A phenylalanine sits in a loop just ahead of a β-strand in the target, an SDR family NAD(P)-dependent oxidoreductase from Actinomycetes. An 80-residue minibinder pairs its third strand with that strand and rests a helix and a loop on the surrounding surface.

Target sequence: MATQVNDMGPFDAVIHNAGIGYYGRSRVETEDGLSDVFAVNVLAPYLLTALVTPPERLIYLSSGMHHSGDTTLRDPQWTRRPWQGSQAYSESKLYLTALAMAVARRWPSTLSNAVDPGWVPTKMGGSSATDDLQAAPVTQAWLAAGDDSAARVTGSYFHHQQPRTPHPATRSRELQDRLLEYCAGLSQVGFPVG

Starting binder: SLKEEIKAMIKAVLDVLKKNGVDISEVIVKAAMANPLPLPDHPLGAIVITIEDKDGKKLAVFVIFNGDYDEIKKIIKEIQ

In silico complex, binder last:
């Protein structure tokens, strides 16, 4: 996958967009014994970031739910506690946000940011549902391609084109470095010097 | 739906490019299936959506898991 993406690049911007949501009823395991939520929402973006030629801009789709994530990296694979889908999702988005901050710190020539898109389909019944759908991608599109100085920042967490305060743990260099080491150990792909 | 989400995302990037002065009638949007990451037996296919200018400059790429490749190709035809 990363080889195919590199054959198509380099790119001005890479958006790590889709992942596994929080509605899963049970822990699903990859062949390597990883939680699929962690593998898709955290490890896959890590691997693509590490293997794809660094773009000018990286955008990681996080969530406001990341604030509820456990910060310890004690059991990211959910092997020692009963599965809770919303908590697994929240923790994966906390780690993804920390990844965005780590990239911003490690790669001074790449802009790296996390986004809570806030996109929630509303109940049917009005033009406001359509407006919410059209509004949800605006922040990541603006960060990816916008020319104004507010879009050309790094190490930030955004909601609706405004910087917001992420969970404080995501700014911890210690957590960021532990996460990078953990992902490198799982995948045998080290995080490159930017 | 995931279809409407992806369509809105592509359009939002095109709208920003248009605001920047890019002639979006000449922008090329493509989709490709990619091999899974080195996470073997993951059930999710990876779909890469690229946005390029007429000269082949790679303006943006989205990486999507849990997508339907045939559905995404239809979305791209509707946009272009």
């Amino acid at each position: 996958m990363a080889t195919q993406v590199n054959d198509m690049g380099p790119f001005d911007a890479v958006i790590h967009n889709a992942g596994i949501g929080y509605y899963g009823r049970s822990r699903v395991e990859t062949e390597d014994g990883l939680s699929d939520v962690f593998a898709v929402n955290v490890l896959a973006p890590y691997l693509l970031t590490a293997l794809v030629t660094p773009p000018e801009r990286l955008i990681y789709l996080s969530s406001g739910m990341h604030h509820s994530g456990d910060t310890t990296l004690r059991d990211p694979q959910w092997t020692r506690r009963p599965w809770q889908g919303s908590q697994a999702y929240s923790e994966s988005k906390l780690y993804l946000t920390a990844l965005a901050m780590a990239v911003a710190r490690r790669w001074p020539s790449t802009l790296s940011n996390a986004v809570d898109p806030g996109w929630v389909p509303t109940k049917m019944g009005g033009s406001s549902a359509t407006d919410d759908l059209q509004a949800a991608p605006v922040t990541q599109a603006w960060l990816a391609a916008g020319d104004d100085s507010a879009a050309r920042v790094t190490g930030s967490y955004f909601h609706h084109q405004q910087p917001r305060t992420p969970h404080p743990a995501t700014r911890s260099r210690e957590l960021q470095d532990r996460l990078l080491e953990y992902c490198a150990g799982l995948s045998q792909v080290g995080f490159p010097v930017g | 739906s995931l279809k409407e989400e992806i369509k809105a995302m592509i359009k939002a990037v095109l709208d920003v490019l248009k605001k920047n002065g890019v002639d979006i009638s000449e922008v090329i949007v493509k989709a490709a299936m990619a091999n899974p990451l080195p996470l073997p037996d993951h059930p999710l296919g990876a779909i890469v959506i690229t946005i390029e200018d007429k000269d082949g400059k790679k303006l943006a790429v989205f990486v999507i898991f849990n997508g339907d490749y045939d559905e995404i190709k239809k979305i791209i035809k509707e946009i272009q």

Nothing here is measured in a laboratory: the structures are predicted, and each effect is judged from the computed interface. Each candidate makes substitutions in the current lead, the best binder so far.

## Candidate 1: Glu5 and Lys58

The substitutions are Glu5 to Leu, in the helix, and Lys58 to Gln, in the third strand. Glu5 grazes target Leu133, while Lys58 lies along the target's Met8, Gly9, Pro10 and Phe11 and pairs backbones with Asp12. Predicted affinity is far lower. Leu5 meets Leu133, and Gln58 hydrogen-bonds to the Met8 backbone but leaves Gly9 and Pro10. Poorer coverage of that loop may be responsible, though neither substitution is isolated.

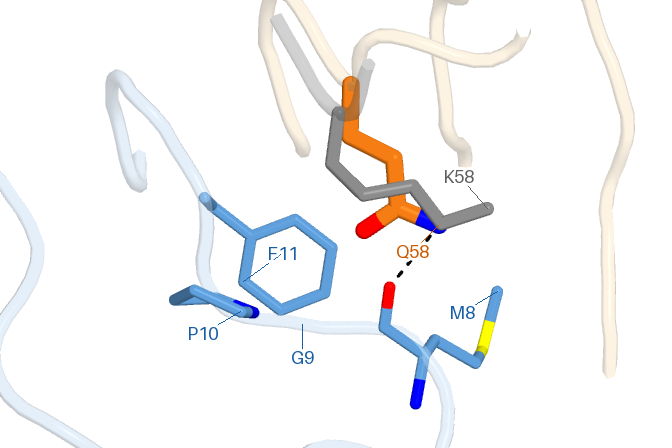
Lys58 to Gln beside target Met8 through Phe11, with the old side chain gray, the new one orange and target residues blue. Only one of the repeated predictions is pictured each time, with dashes for its possible hydrogen bonds; only those that persist from model to model count as bonds in the text.

## Candidate 2: Glu5 and Phe65

Glu5 to Leu now accompanies Phe65 to Glu, replacing a third-strand ring that touches target Met1, Val40 and Ala44. The candidate ranks lower. Leu5 reaches target Trp119 and Leu133. Glu65 hydrogen-bonds to target His16 and the Ala18 backbone, but lies among Ala44, Pro45 and Leu48, where burying a carboxylate is probably costly.

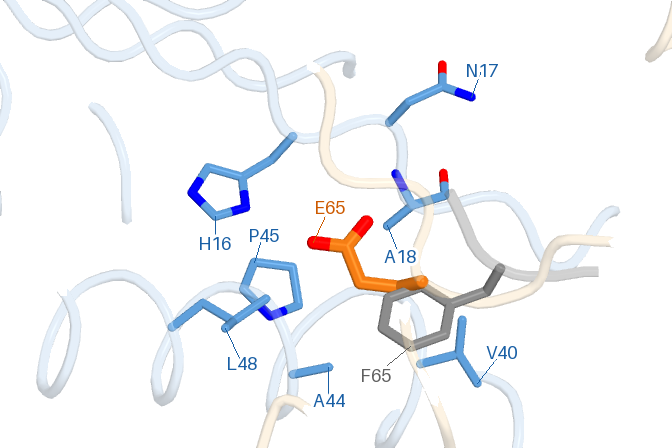
Phe65 to Glu with target His16, Ala18, Val40, Ala44 and Leu48.

## Candidate 3: Lys58

Lys58 to Glu changes only the residue lying along the target's Phe11 loop. Predicted binding is greatly reduced. Glu58 retains just Phe11, the backbone pairing with Asp12 is lost, and the binder shifts. As with glutamine, the loop seems to miss lysine's long, positively charged side chain.

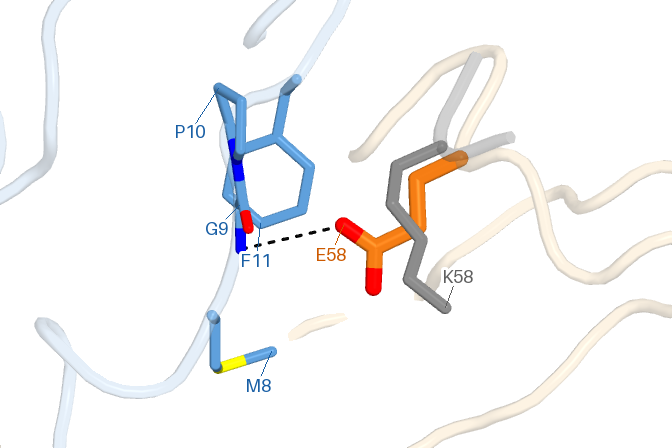
Lys58 to Glu beside target Met8, Gly9, Pro10 and Phe11.

## Candidate 4: Pro38 and Val61

Pro38 to Gly replaces a loop residue touching target Leu47. Val61 to Ile enlarges a strand residue that contacts target Phe11 and Val14 and pairs with Ala13 and Ile15. Predicted affinity is far higher, and both substitutions enter the current lead.

Gly38 only brushes target Met1. Ile61 rests against Ile15, and the backbone pairing passes to binder Ala60. A more flexible loop or a realigned strand could explain the gain, but the credit cannot be divided.

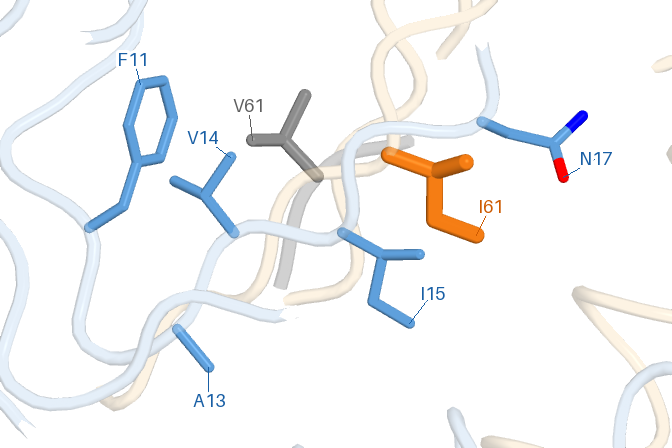
Val61 to Ile with target Phe11, Ala13, Val14 and Ile15.

## Candidate 5: Ala60

Ala60 to Lys lengthens the residue that now touches target Phe11 and pairs with Ala13 and Ile15. This candidate ranks higher and becomes the current lead. Lys60 keeps Phe11, hydrogen-bonds to the target's Met8 backbone and pairs with Asp12 and Ala13. The binder shifts, leaving its Phe62 paired with Ala13 and Ile15. A longer side chain at position 60 may favor this strand register, the alignment of residues between paired strands.

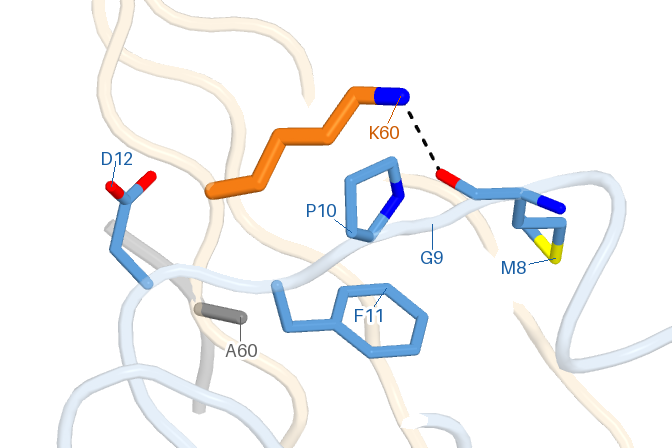
Ala60 to Lys beside target Met8 through Asp12, with the old binder laid onto the new pose.

## Candidate 6: Leu17

Leu17 to Tyr enlarges a helix residue touching target Ala145. Predicted binding is unchanged, so leucine stays. Tyrosine also meets only Ala145, suggesting that the ring finds little extra surface to cover.

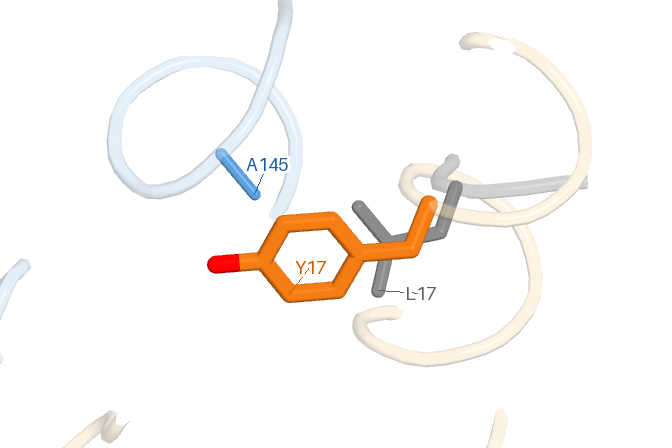
Leu17 to Tyr beside target Ala145.

## Candidate 7: Met9 and Leu59

Met9 to Phe alters a helix contact with target Ile15 and Pro137, and Leu59 to Met a strand contact with target Asp12. The pair is predicted to be harmless but is not kept. Phe9 adds target Asn17 and Gln140, while Met59 stays on Asp12. Binder Val13 loses target Ala141, perhaps offsetting the added packing.

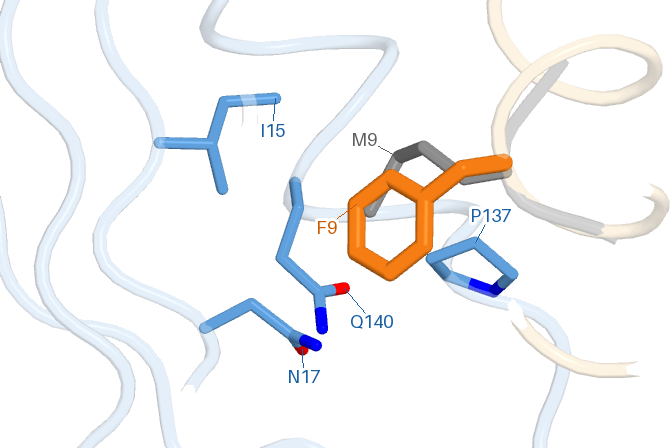
Met9 to Phe among target Ile15, Asn17, Pro137 and Gln140.

## Candidate 8: His42 and Phe62

His42 to Met replaces a loop residue that touches target Ile20 and Val40 and hydrogen-bonds to Asp36. Phe62 to Met replaces a ring against target Val5, Phe11 and Val14. The candidate ranks about level with the current lead, which stands. Met42 keeps only Val40, whereas Met62 preserves the ring's contacts and adds target Val52. Neither the Asp36 bond nor aromaticity at position 62 appears essential.

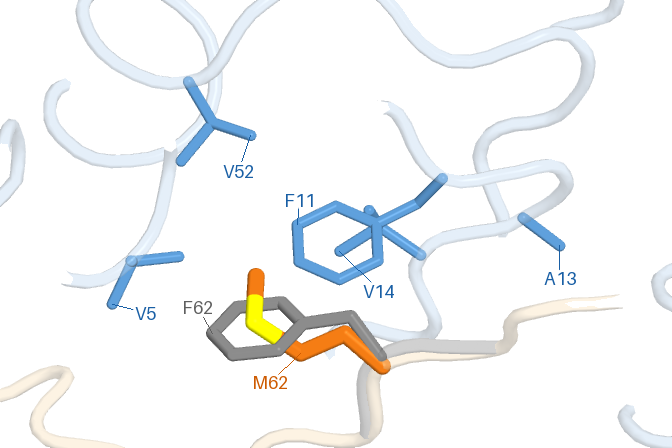
Phe62 to Met among target Val5, Phe11, Val14 and Val52.

## Candidate 9: Leu59 and Ile64

Leu59 to Tyr, beside target Asp12, comes with Ile64 to Asn. Ile64 touches target His16 and Leu48 and forms backbone bonds with Ile15, Asn17 and Ala18. Predicted affinity is similar, and neither substitution is adopted. Tyr59 scarcely reaches Asp12. Asn64 loses Leu48, but its amide bonds to the Asn17 and Ala18 backbone, possibly in compensation.

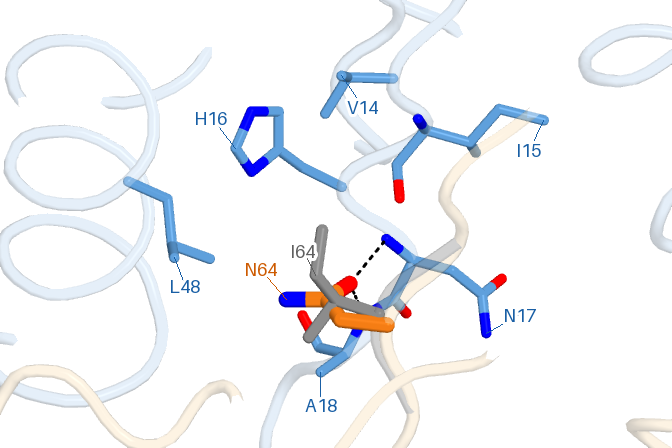
Ile64 to Asn with target His16, Asn17, Ala18 and Leu48.

## Candidate 10: Lys60 and Ile64

Lys60 to Glu reverses the charge beside target Met8 and Phe11, while Ile64 to Leu reshapes the contact with target His16 and Leu48. Predicted binding is essentially unchanged, and the current lead remains. Glu60 loses Met8 and Phe11, and Leu64 trades His16 for Ala18, yet both keep their backbone pairing. The earlier gain from Lys60 therefore probably owes more to register than to positive charge.

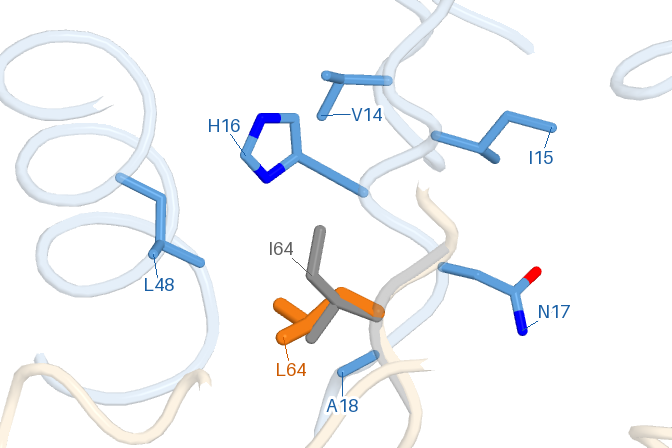
Ile64 to Leu with target Ile15, His16, Ala18 and Leu48.

## Candidate 11: Val13 and Met33

Val13 to Ile enlarges a helix contact with target Ala141. Met33 to Asp replaces a loop residue skimming target Met1, Gln4 and Val5. No real effect on affinity is expected, and both are set aside. Ile13 stays on Ala141 and Asp33 meets Met1, apparently a tolerant spot.

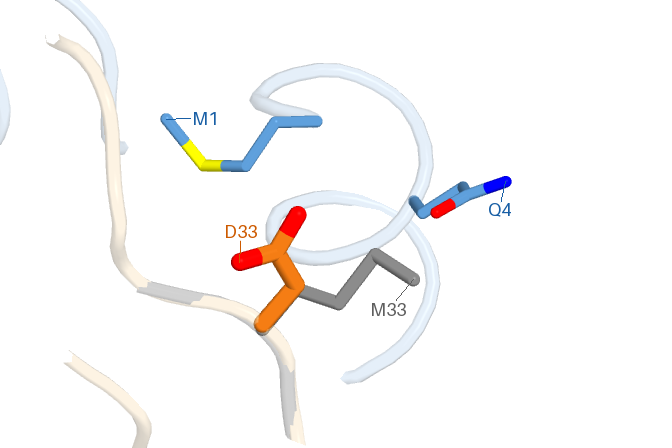
Met33 to Asp near target Met1 and Gln4.

## Candidate 12: Lys30

Lys30 to Phe changes a first-strand residue lying against target Met8. The ranking hardly moves, so lysine stays. Phe30 touches the same methionine, which lysine's hydrocarbon stem may already cover adequately.

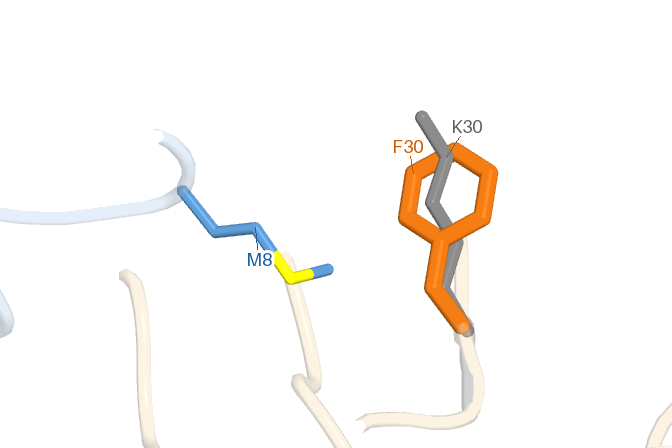
Lys30 to Phe beside target Met8.

## Candidate 13: Met33 and His42

Met33 to Val alters the light contact with the target's amino terminus, and His42 to Pro the contact with target Ile20, Asp36 and Val40. The combination is predicted to be harmless and is not carried forward. Val33 meets target Met1 and Gln4. Pro42 keeps Ile20 and Val40, again suggesting that the Asp36 bond is dispensable.

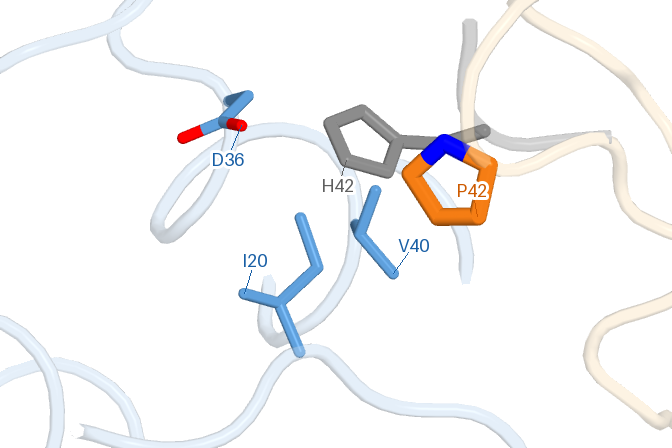
His42 to Pro with target Ile20, Asp36 and Val40.

## Candidate 14: Glu4

Glu4 to Lys reverses a helix charge that has no steady target partner in the current lead. Predicted affinity stays about the same, and glutamate is retained. Lys4 forms a salt bridge with target Asp131, but competition from water may leave it little net value.

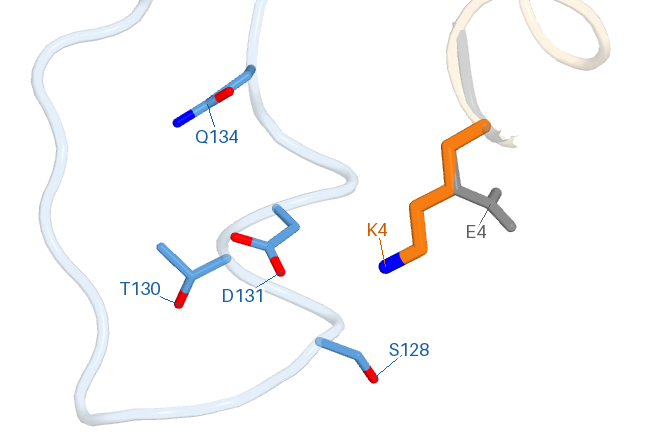
Glu4 to Lys near target Ser128, Thr130, Asp131 and Gln134.

## Candidate 15: Met9

Met9 to Asn puts a short polar group where methionine meets target Ile15 and Pro137. The candidate ranks alongside the current lead without replacing it. Asn9 keeps only Pro137, while binder Glu5 gains a hydrogen bond to target Asn17. With phenylalanine also tolerated, size seems to matter little here.

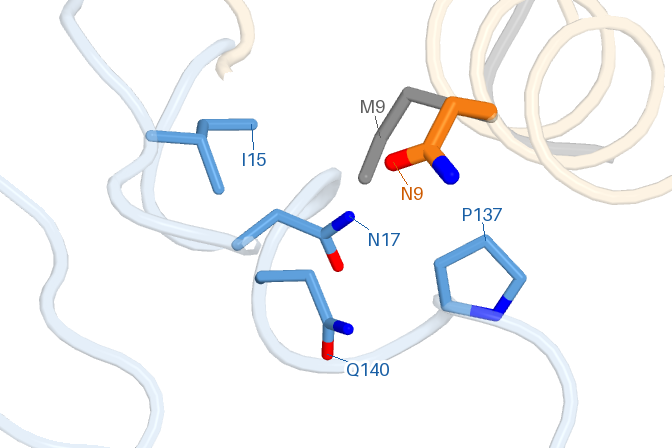
Met9 to Asn among target Ile15, Asn17, Pro137 and Gln140.

## Candidate 16: Met33 and Leu37

Met33 to Asp, near the target's amino terminus, joins Leu37 to Ile, where the loop touches target Ala39, Leu43, Ala44 and Leu47. Predicted binding is unchanged, and neither is kept. Asp33 meets target Met1, and Ile37 retains only Ala39. The contacts do not explain why this loss is tolerated.

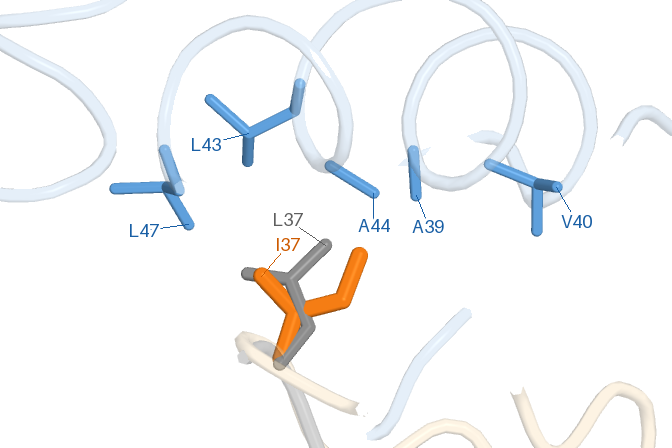
Leu37 to Ile with target Ala39, Leu43, Ala44 and Leu47.

## What the predictions favor

The best design is candidate 5, which carries Pro38 to Gly, Ala60 to Lys and Val61 to Ile. It ranks far higher than the starting binder, and its interface is predicted with confidence.

Final binder: SLKEEIKAMIKAVLDVLKKNGVDISEVIVKAAMANPLGLPDHPLGAIVITIEDKDGKKLKIFVIFNGDYDEIKKIIKEIQ

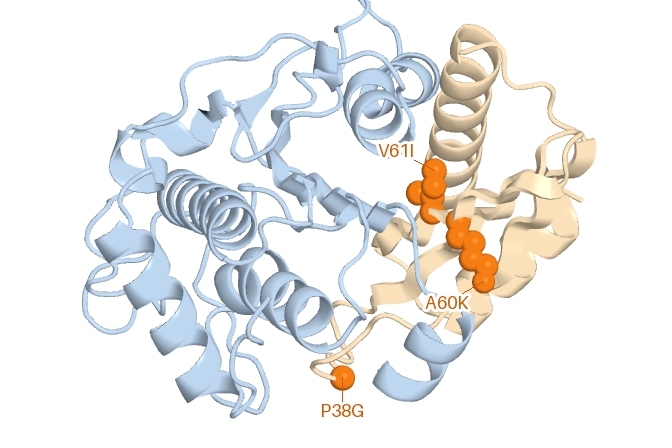
The final complex, with the target pale blue, the binder pale orange and side chains that differ from the start as orange spheres.

The predictions favor a binder strand paired with target Asp12 through Ala18 by way of positions 60, 62 and 64. Position 60 appears to suit a side chain longer than alanine, of either charge. Position 62 takes a large hydrophobe against target Phe11, and position 64 accepts isoleucine, leucine or asparagine. Isoleucine at 61, against target Ile15, is favored together with glycine at 38.

Around the strand, mostly nonpolar helix residues at 8, 9, 12, 13 and 16 cover target Pro137, Ala141 and Ala145, while binder Pro36 and Leu37 cover target Ala44 and Leu47. Extra bulk or a salt bridge on the helix brings no predicted gain. In the starting register, the changes to avoid are replacing Lys58, particularly with glutamate, and probably putting an acid in place of Phe65.